A small helical binder against a metallo-beta-lactamase domain protein

The target was a metallo-beta-lactamase domain-containing protein from Pseudomonadota. The site lay mostly on its helices, with some loop surface alongside.

Target sequence: MLAYIPDDKIVYTGDILFNGGHPIVWAGPVDNWINACDLMLGWDVDVVVPGHGPITDKSGVRALKHYLEYVKAEARKRYDEGMTLEQAVDDISLKEFNSWTDAERIYVTVNNLYQEFSGDTSPPDSVKLFGLMARYEERQKMLHGGCGPNCGHSHH

The starting design was a 65-residue minibinder: HNMNPMELRIFQFLKAVKEQYPKAEFRRVFRYVTRQYRKEAKEHGKSEQAERFIKYAYDELIKNL

Backbone model:
Amino acid sequence: MLAYIPDDKIVYTGDILFNGGHPIVWAGPVDNWINACDLMLGWDVDVVVPGHGPITDKSGVRALKHYLEYVKAEARKRYDEGMTLEQAVDDISLKEFNSWTDAERIYVTVNNLYQEFSGDTSPPDSVKLFGLMARYEERQKMLHGGCGPNCGHSHH
Amino acid sequence: HNMNPMELRIFQFLKAVKEQYPKAEFRRVFRYVTRQYRKEAKEHGKSEQAERFIKYAYDELIKNL
């Protein structure tokens, strides 16, 4: 949950913000995450302390908002075209977000969006989703010789 | 082996994957899940505890696969 400290112009985001990494949205409307971003952007804050990754500012919140809006729009298009989850994730360009760590997490976020679009309130199939994430990560390691997408920079 | 609540959930989840998936897929999920846990534990200063758990889970679920 968000913890806003107005006197110090600080917000603590918890797991809402992963600065430098892909978020993982297991459940709940993605719009709630976007609304949390808008709330933080409307506050008088200088410092944003993420749940993971280095301390940042509102630019990190804007980047998360842009990611969520982008993924929601791209998932909607493909859902409306009748693509499966796997087809949709394979077809969505990561654009600038390809530089973020843990890109495989997009499977969980797109699955959550697909469930939202169809009105499916059942718990996610976590066994299937972890399988998809593990296979994605393995494919990325093979493409980059077992080092991963950000080999030159992710080590610091 | 004494597991905290998160480790117990991870262990139960990995057992379920082992029972439902072919060996190669289970090995992939095991490596991915334990790497994620190791990362989380490092951020909270719990790396030593996480490594003990991962070793235990490996010995119980992978070693004789």

On the target, the site combined nonpolar V127, F130, M133 and A134 with polar H52 and S126 and charged D102, E104, R105, R135, E137 and E138. The binder faced it with two helices and the loop between them. Every structure and binding effect here was computed, not measured. Each step changed the best design so far, which I will call the reference, and was compared with it.

In the first step, swapped into the reference, F13Y+R28K+K39P was predicted to impair binding severely. The binder's F13 had packed against the target's S126, V127 and F130, while its R28 and K39 formed salt bridges with the target's E138 and D102. The variant could not be docked reliably. Proline removes a charge and disrupts a helix, making it a natural suspect, but the three effects could not be separated.

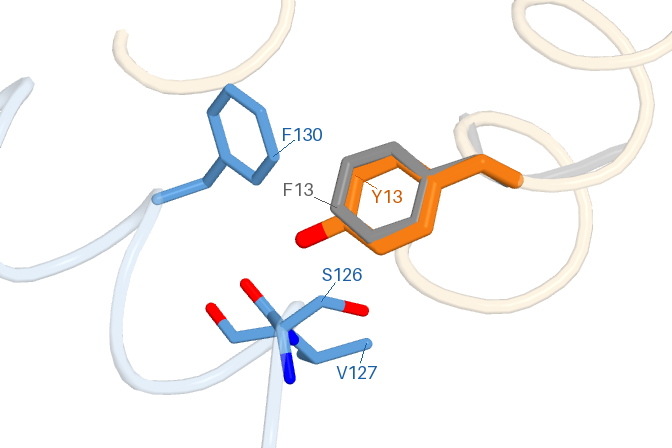
F13Y laid onto the earlier pose near the target's S126, V127 and F130, with the old side chain gray, the new one orange and target residues blue. Dashes in these pictures mark polar contacts in a single prediction; the text goes by what most predictions agree on, which may be fewer bonds.

Put simply, Y32F made the modelled binder stick much less tightly. The binder's Y32 had lain against the target's E104, F130, M133, A134 and E137, and hydrogen bonded to E104. Phenylalanine kept all that packing but, lacking the hydroxyl, lost the bond. The binder's E25 also left the target's R135, and its Q36 lost a hydrogen bond to the target's R105. The hydroxyl probably helped hold the whole helix in position.

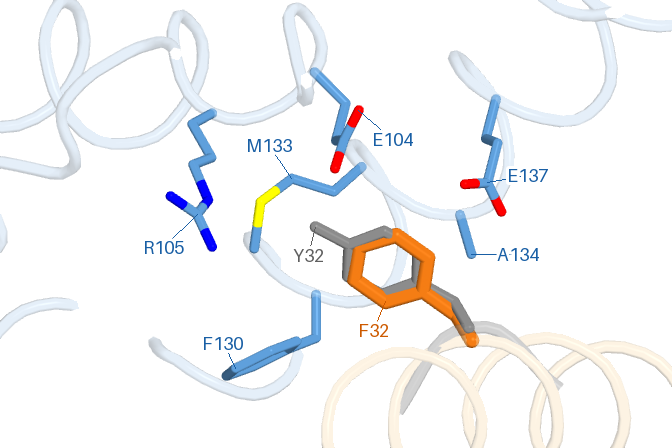
Y32F among the target's E104, R105, F130, M133, A134 and E137.

The predicted outcome for Q20Y+E25W+E43G, set against the reference, was a large loss. The binder's Q20 had only grazed the target's V127, its E25 had rested on the target's R135, and its E43 had hydrogen bonded to the target's H52. No dependable pose emerged. Two bulky rings may have crowded the interface, or glycine may have loosened the second helix.

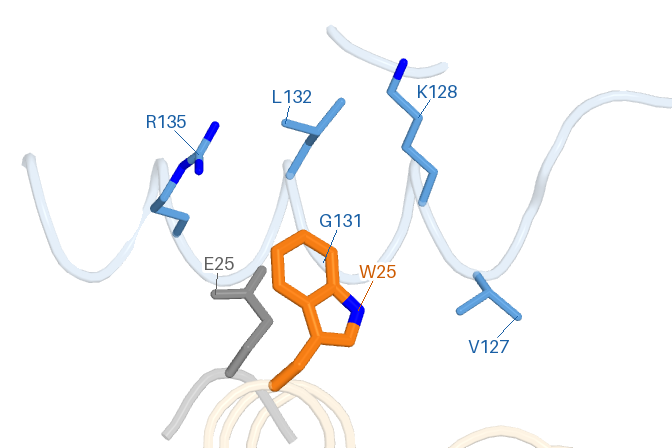
E25W beside the target's V127, K128, G131, L132 and R135.

For Y21V+E25L+V33A, predicted affinity fell steeply. The binder's Y21, E25 and V33 had touched the target's V127, R135 and F130, respectively, and the variant's placement was too uncertain to read new contacts. Smaller side chains may have left nonpolar surface uncovered, while leucine gave up a charge complementary to arginine.

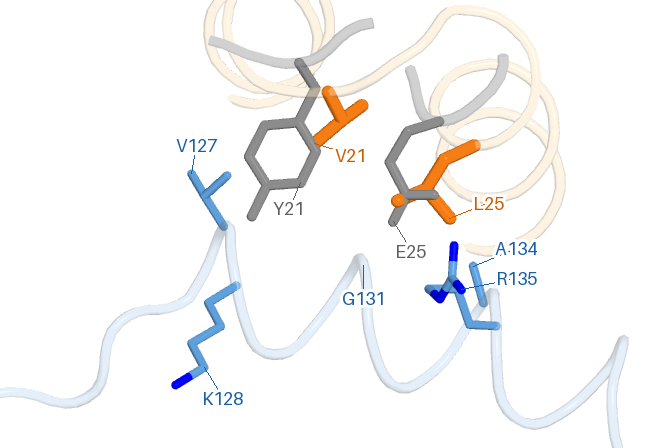
E25L and Y21V near the target's V127, K128, G131, A134 and R135.

Introduced into the reference, F13L improved predicted binding. Leucine on the binder's first helix still packed against the target's V127 and F130, though no longer against S126. On the second helix, R28 gained packing with the target's A134, and Q36 gained a hydrogen bond to the target's D102. A smaller, more flexible hydrophobic side chain may have let the binder settle better. This variant became the reference.

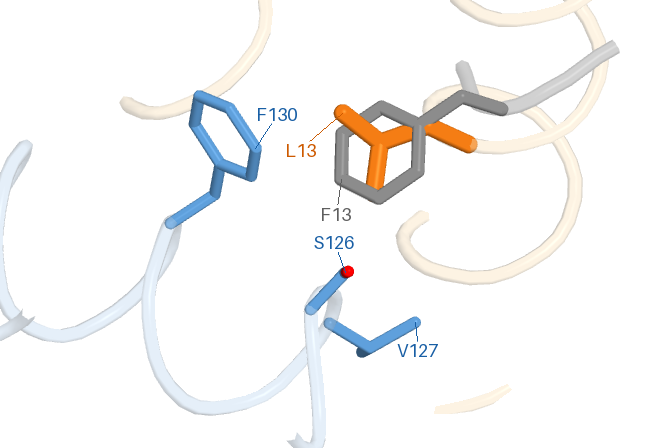
F13L next to the target's S126, V127 and F130.

In short, Y21R+V29L+E40L left the binder holding on far more weakly in the prediction. The binder's Y21 had packed on the target's V127 and its V29 on the target's F130, while its E40 just brushed the target's H52. The new complex could not be modelled with confidence. Extra bulk against F130 was one possible cause, and a new charge beside V127 another.

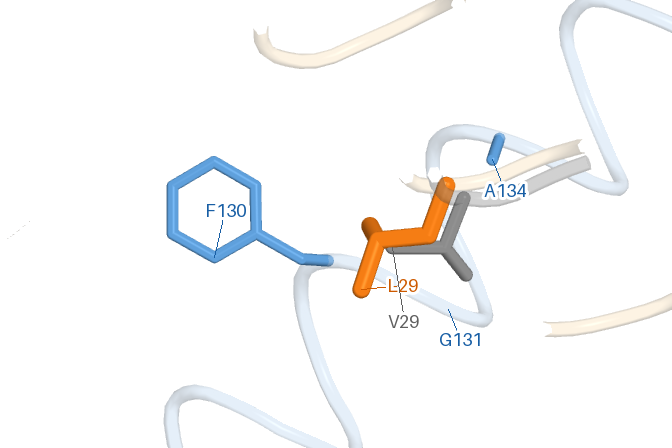
V29L facing the target's F130, G131 and A134.

For R28K+V33L+E43Y, the computed result was a heavy loss relative to the reference. The binder's R28 had touched the target's A134, R135 and E138, with a salt bridge to the last; lysine kept only the packing on E138. Leucine at binder position 33 still met the target's F130. Tyrosine at 43 traded a hydrogen bond to the target's H52 for packing, and the binder's E40 also came to rest on that histidine. Lost polar bonds or crowding at F130 could each have contributed.

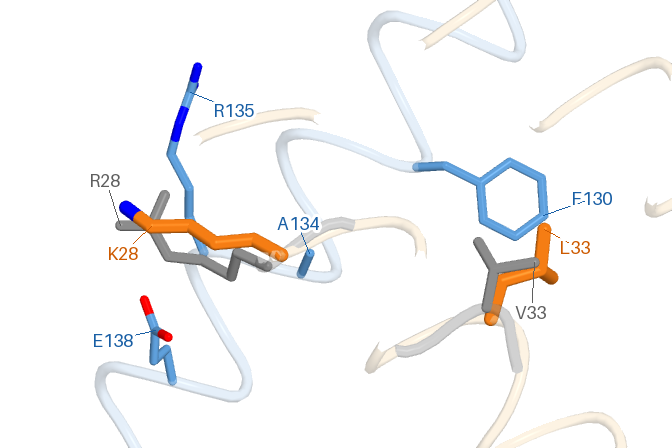
R28K and V33L with the target's F130, A134, R135 and E138.

Variant Y21L+P22S+K39R showed a large gain in predicted affinity. In the binder's loop, leucine took over tyrosine's packing on the target's V127, and position 22 had no lasting target contact either way. Arginine at binder position 39 kept the salt bridge with the target's D102, although it sat near the like-charged target residue R105. The binder's Q20 now packed on V127, while its L13 drew away from that residue.

Such modest shifts did not readily explain so large a gain. The loop may have relaxed, or arginine's broad charged group may have suited the aspartate better, but no single change could take the credit. All three were carried forward in the new reference.

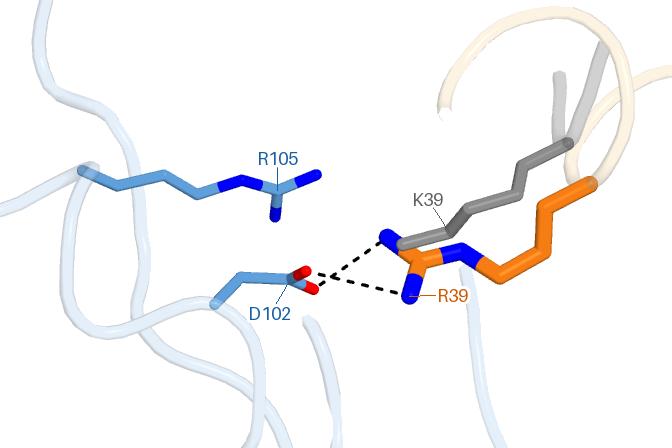
K39R beside the target's D102 and R105.

Placed in that reference, V17L sharply weakened modelled binding. The binder's valine had packed on the target's V127, and leucine reached the target's F130 as well. An added contact was thus no guarantee of a better fit: the larger side chain probably intruded on space that was already well filled.

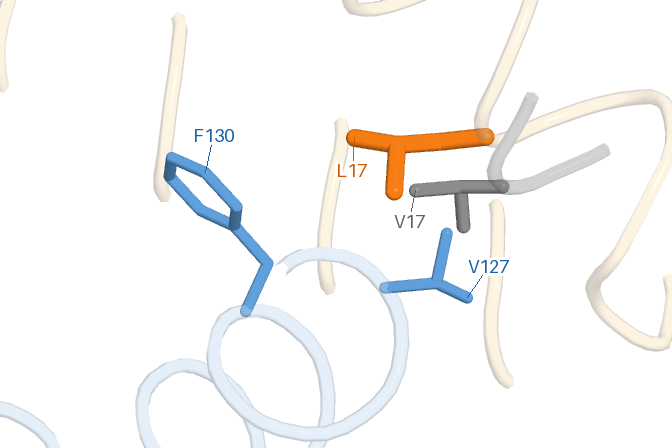
V17L against the target's V127 and F130.

Simply stated, Y32K gave a binder expected to stick far less tightly. The tyrosine's hydrogen bond to the target's E104 and its broad packing disappeared. The binder took a different pose, with lysine only skimming the target's S126 and V127. A positive charge might seem attractive near glutamates, but it apparently could not replace the ring and its hydroxyl.

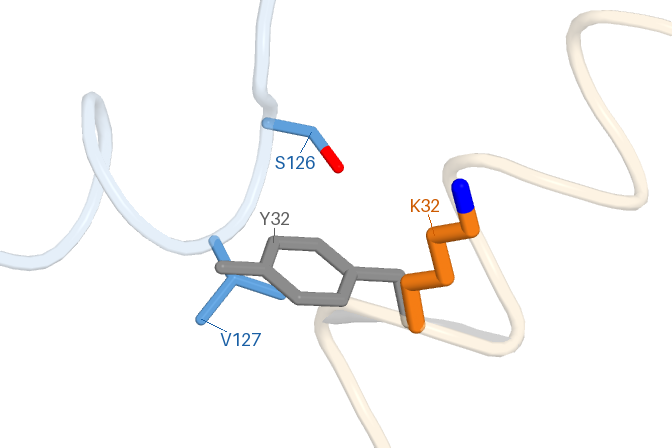
Y32K, with the old binder laid onto the new pose, near the target's S126 and V127.

The predicted outcome for E40T, compared with the reference, was a wash. The binder's E40 had by now formed a hydrogen bond with the target's H52, and the shorter threonine made no consistent contact. That bond seemed dispensable, perhaps because the binder's E43 also engaged the histidine. The reference kept E40.

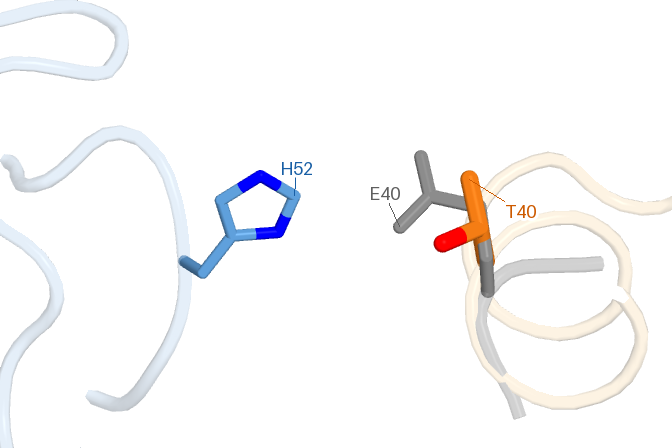
E40T near the target's H52.

With A16Q, predicted affinity stayed about level. Alanine and glutamine alike made only glancing contact with the target's V127. This binder position presumably lay far enough toward the rim to take a longer, polar side chain, and the change was not kept.

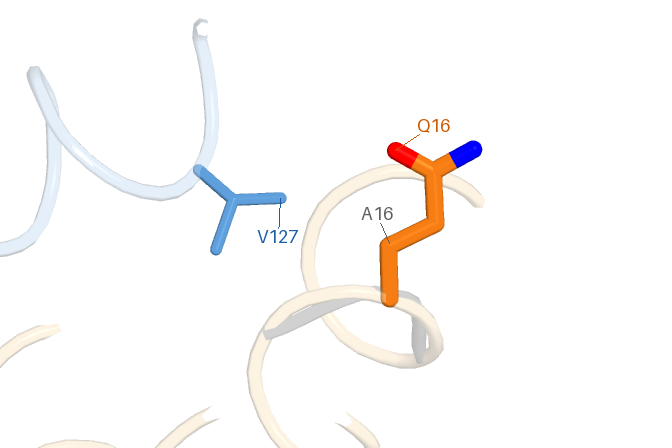
A16Q beside the target's V127.

Substituted into the reference, V17I was predicted to impair binding greatly. Like leucine, isoleucine extended the contact from the target's V127 to its F130, and the binder's R35 also gained packing on the target's E137. Isoleucine preserves valine's branching near the backbone, so the two results together pointed to size as the likely problem. One extra carbon seemed too much.

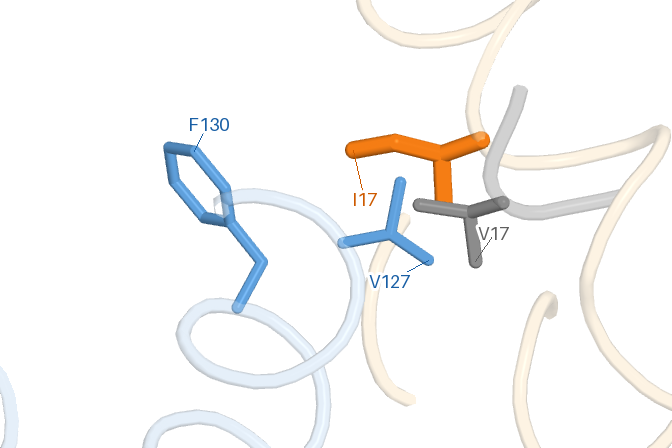
V17I against the target's V127 and F130.

In plain terms, R35K left the modelled binder sticking about as before. Lysine kept the salt bridge to the target's E137, suggesting that either positive side chain served. Hydrogen bonds from the binder's Q36 to the target's D102 and from its E40 to the target's H52 vanished at no evident cost. The reference stood.

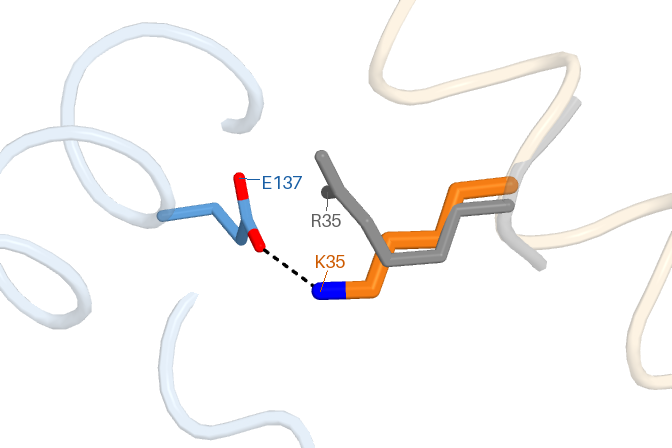
R35K opposite the target's E137.

For R31S, the computed comparison with the reference was a draw. The binder's R31 had formed a salt bridge with the target's E138, whereas serine had no stable contact. Exposed ion pairs often contribute little because water competes for both partners, and the binder's R28 also paired with this glutamate. The change was not adopted.

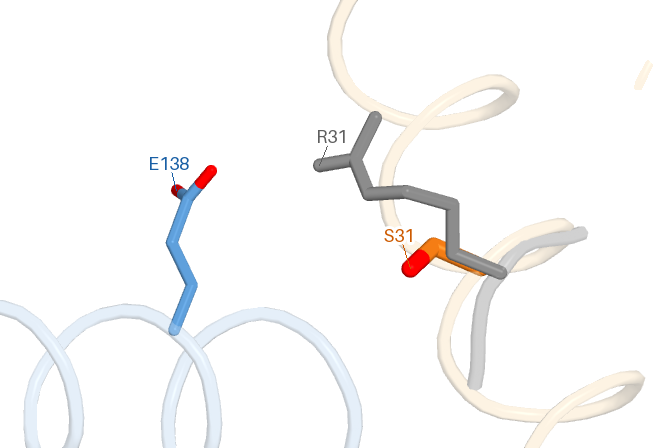
R31S near the target's E138.

Variant R28K, now tested alone, roughly matched the reference in predicted affinity. Lysine kept the packing on the target's E138 but lost the salt bridge, for which the binder's R31 may have compensated. This hinted that the earlier losses involving R28K owed more to the accompanying changes, although those steps used different references. Arginine stayed.

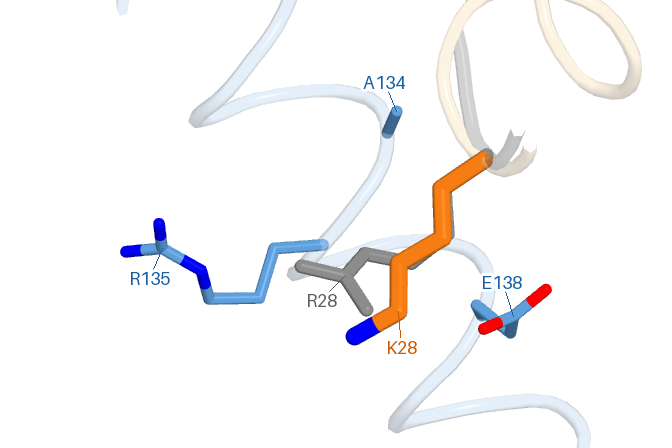
R28K with the target's A134, R135 and E138.

Brought into the reference, V29E badly impaired predicted binding. The binder's V29 had nestled against the target's F130 and A134, and with glutamate no trustworthy pose was found. Burying a carboxylate against those nonpolar groups would strip away its water without supplying a partner, which probably explained the result.

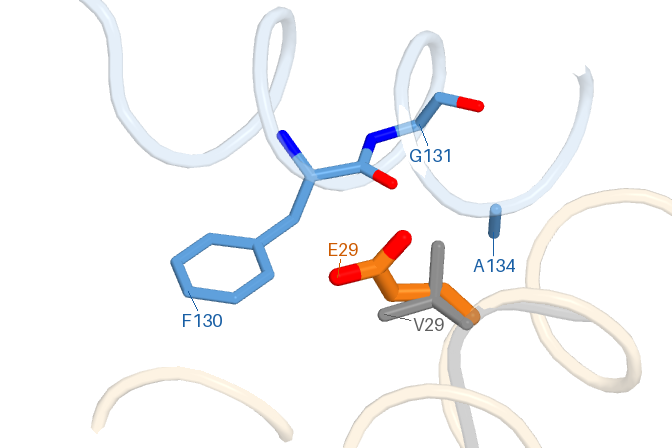
V29E laid onto the earlier pose by the target's F130, G131 and A134.

Put briefly, L21E was expected to leave the binder's grip much as it was. Glutamate still packed on the target's V127, and the binder's L13 regained contact with that valine. Unlike position 29, this loop position could presumably offer its carbon chain to the target while leaving the charge in water. Leucine therefore seemed inessential, though it remained in the reference.

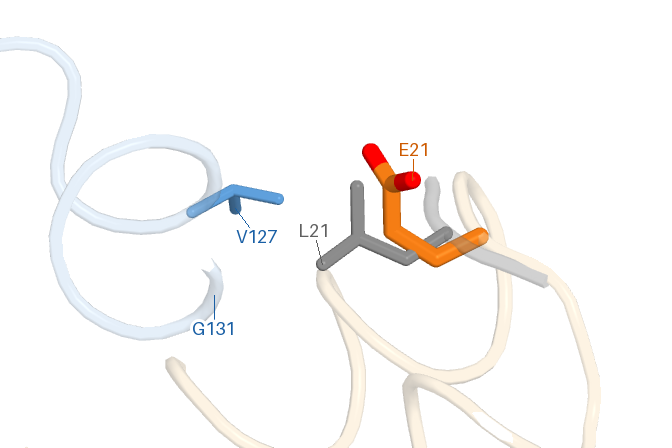
L21E beside the target's V127 and G131.

The modelled outcome for Y32K+E40L+E43Y, measured against the reference's prediction, was a large loss. The reference had hydrogen bonds from Y32 to the target's E104 and from E40 and E43 to the target's H52. The variant replaced all three side chains and had no reliable pose. Y32K had been very damaging alone and could have accounted for this, so little could be concluded about the other two.

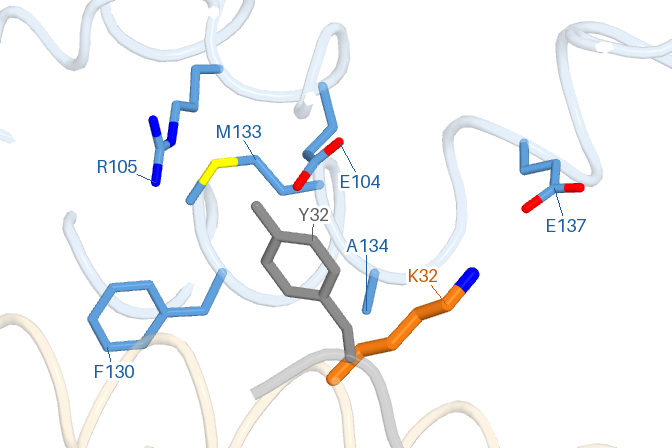
Y32K among the target's E104, R105, F130, M133, A134 and E137.

The best design overall carried F13L+Y21L+P22S+K39R. It was predicted to bind far better than the start, with a confidently modelled interface.

Final sequence: HNMNPMELRIFQLLKAVKEQLSKAEFRRVFRYVTRQYRREAKEHGKSEQAERFIKYAYDELIKNL

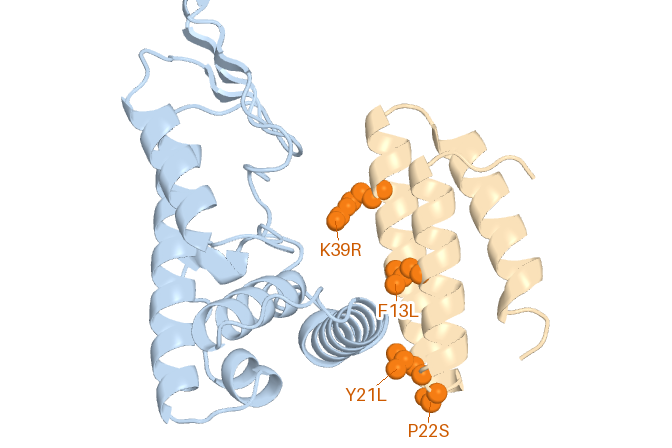
The whole final complex, with the target pale blue, the binder pale orange and side chains that differ from the start as orange spheres.

So what did this target want from a binder? The predictions favored tyrosine at position 32, with its ring across the target's F130, M133 and A134 and its hydroxyl on E104; neither phenylalanine nor lysine could stand in. Around the target's V127 and F130, they favored compact nonpolar side chains: leucine over phenylalanine at binder position 13, and valine at 17 and 29. Valine also stayed at 33, though it was never changed alone.

Around that core, the favored design set arginines at 28, 31, 35 and 39 against the target's E138, E137 and D102, glutamine at 36 against D102 and R105, and glutamates at 40 and 43 against H52. Binder positions 16, 21, 28, 31, 35 and 40 each tolerated the one substitution tried alone, and L21, S22 and R39 were supported only as a group. Above all, the predictions argued against extra bulk at 17, a negative charge at 29, and giving up either the ring or the hydroxyl at 32.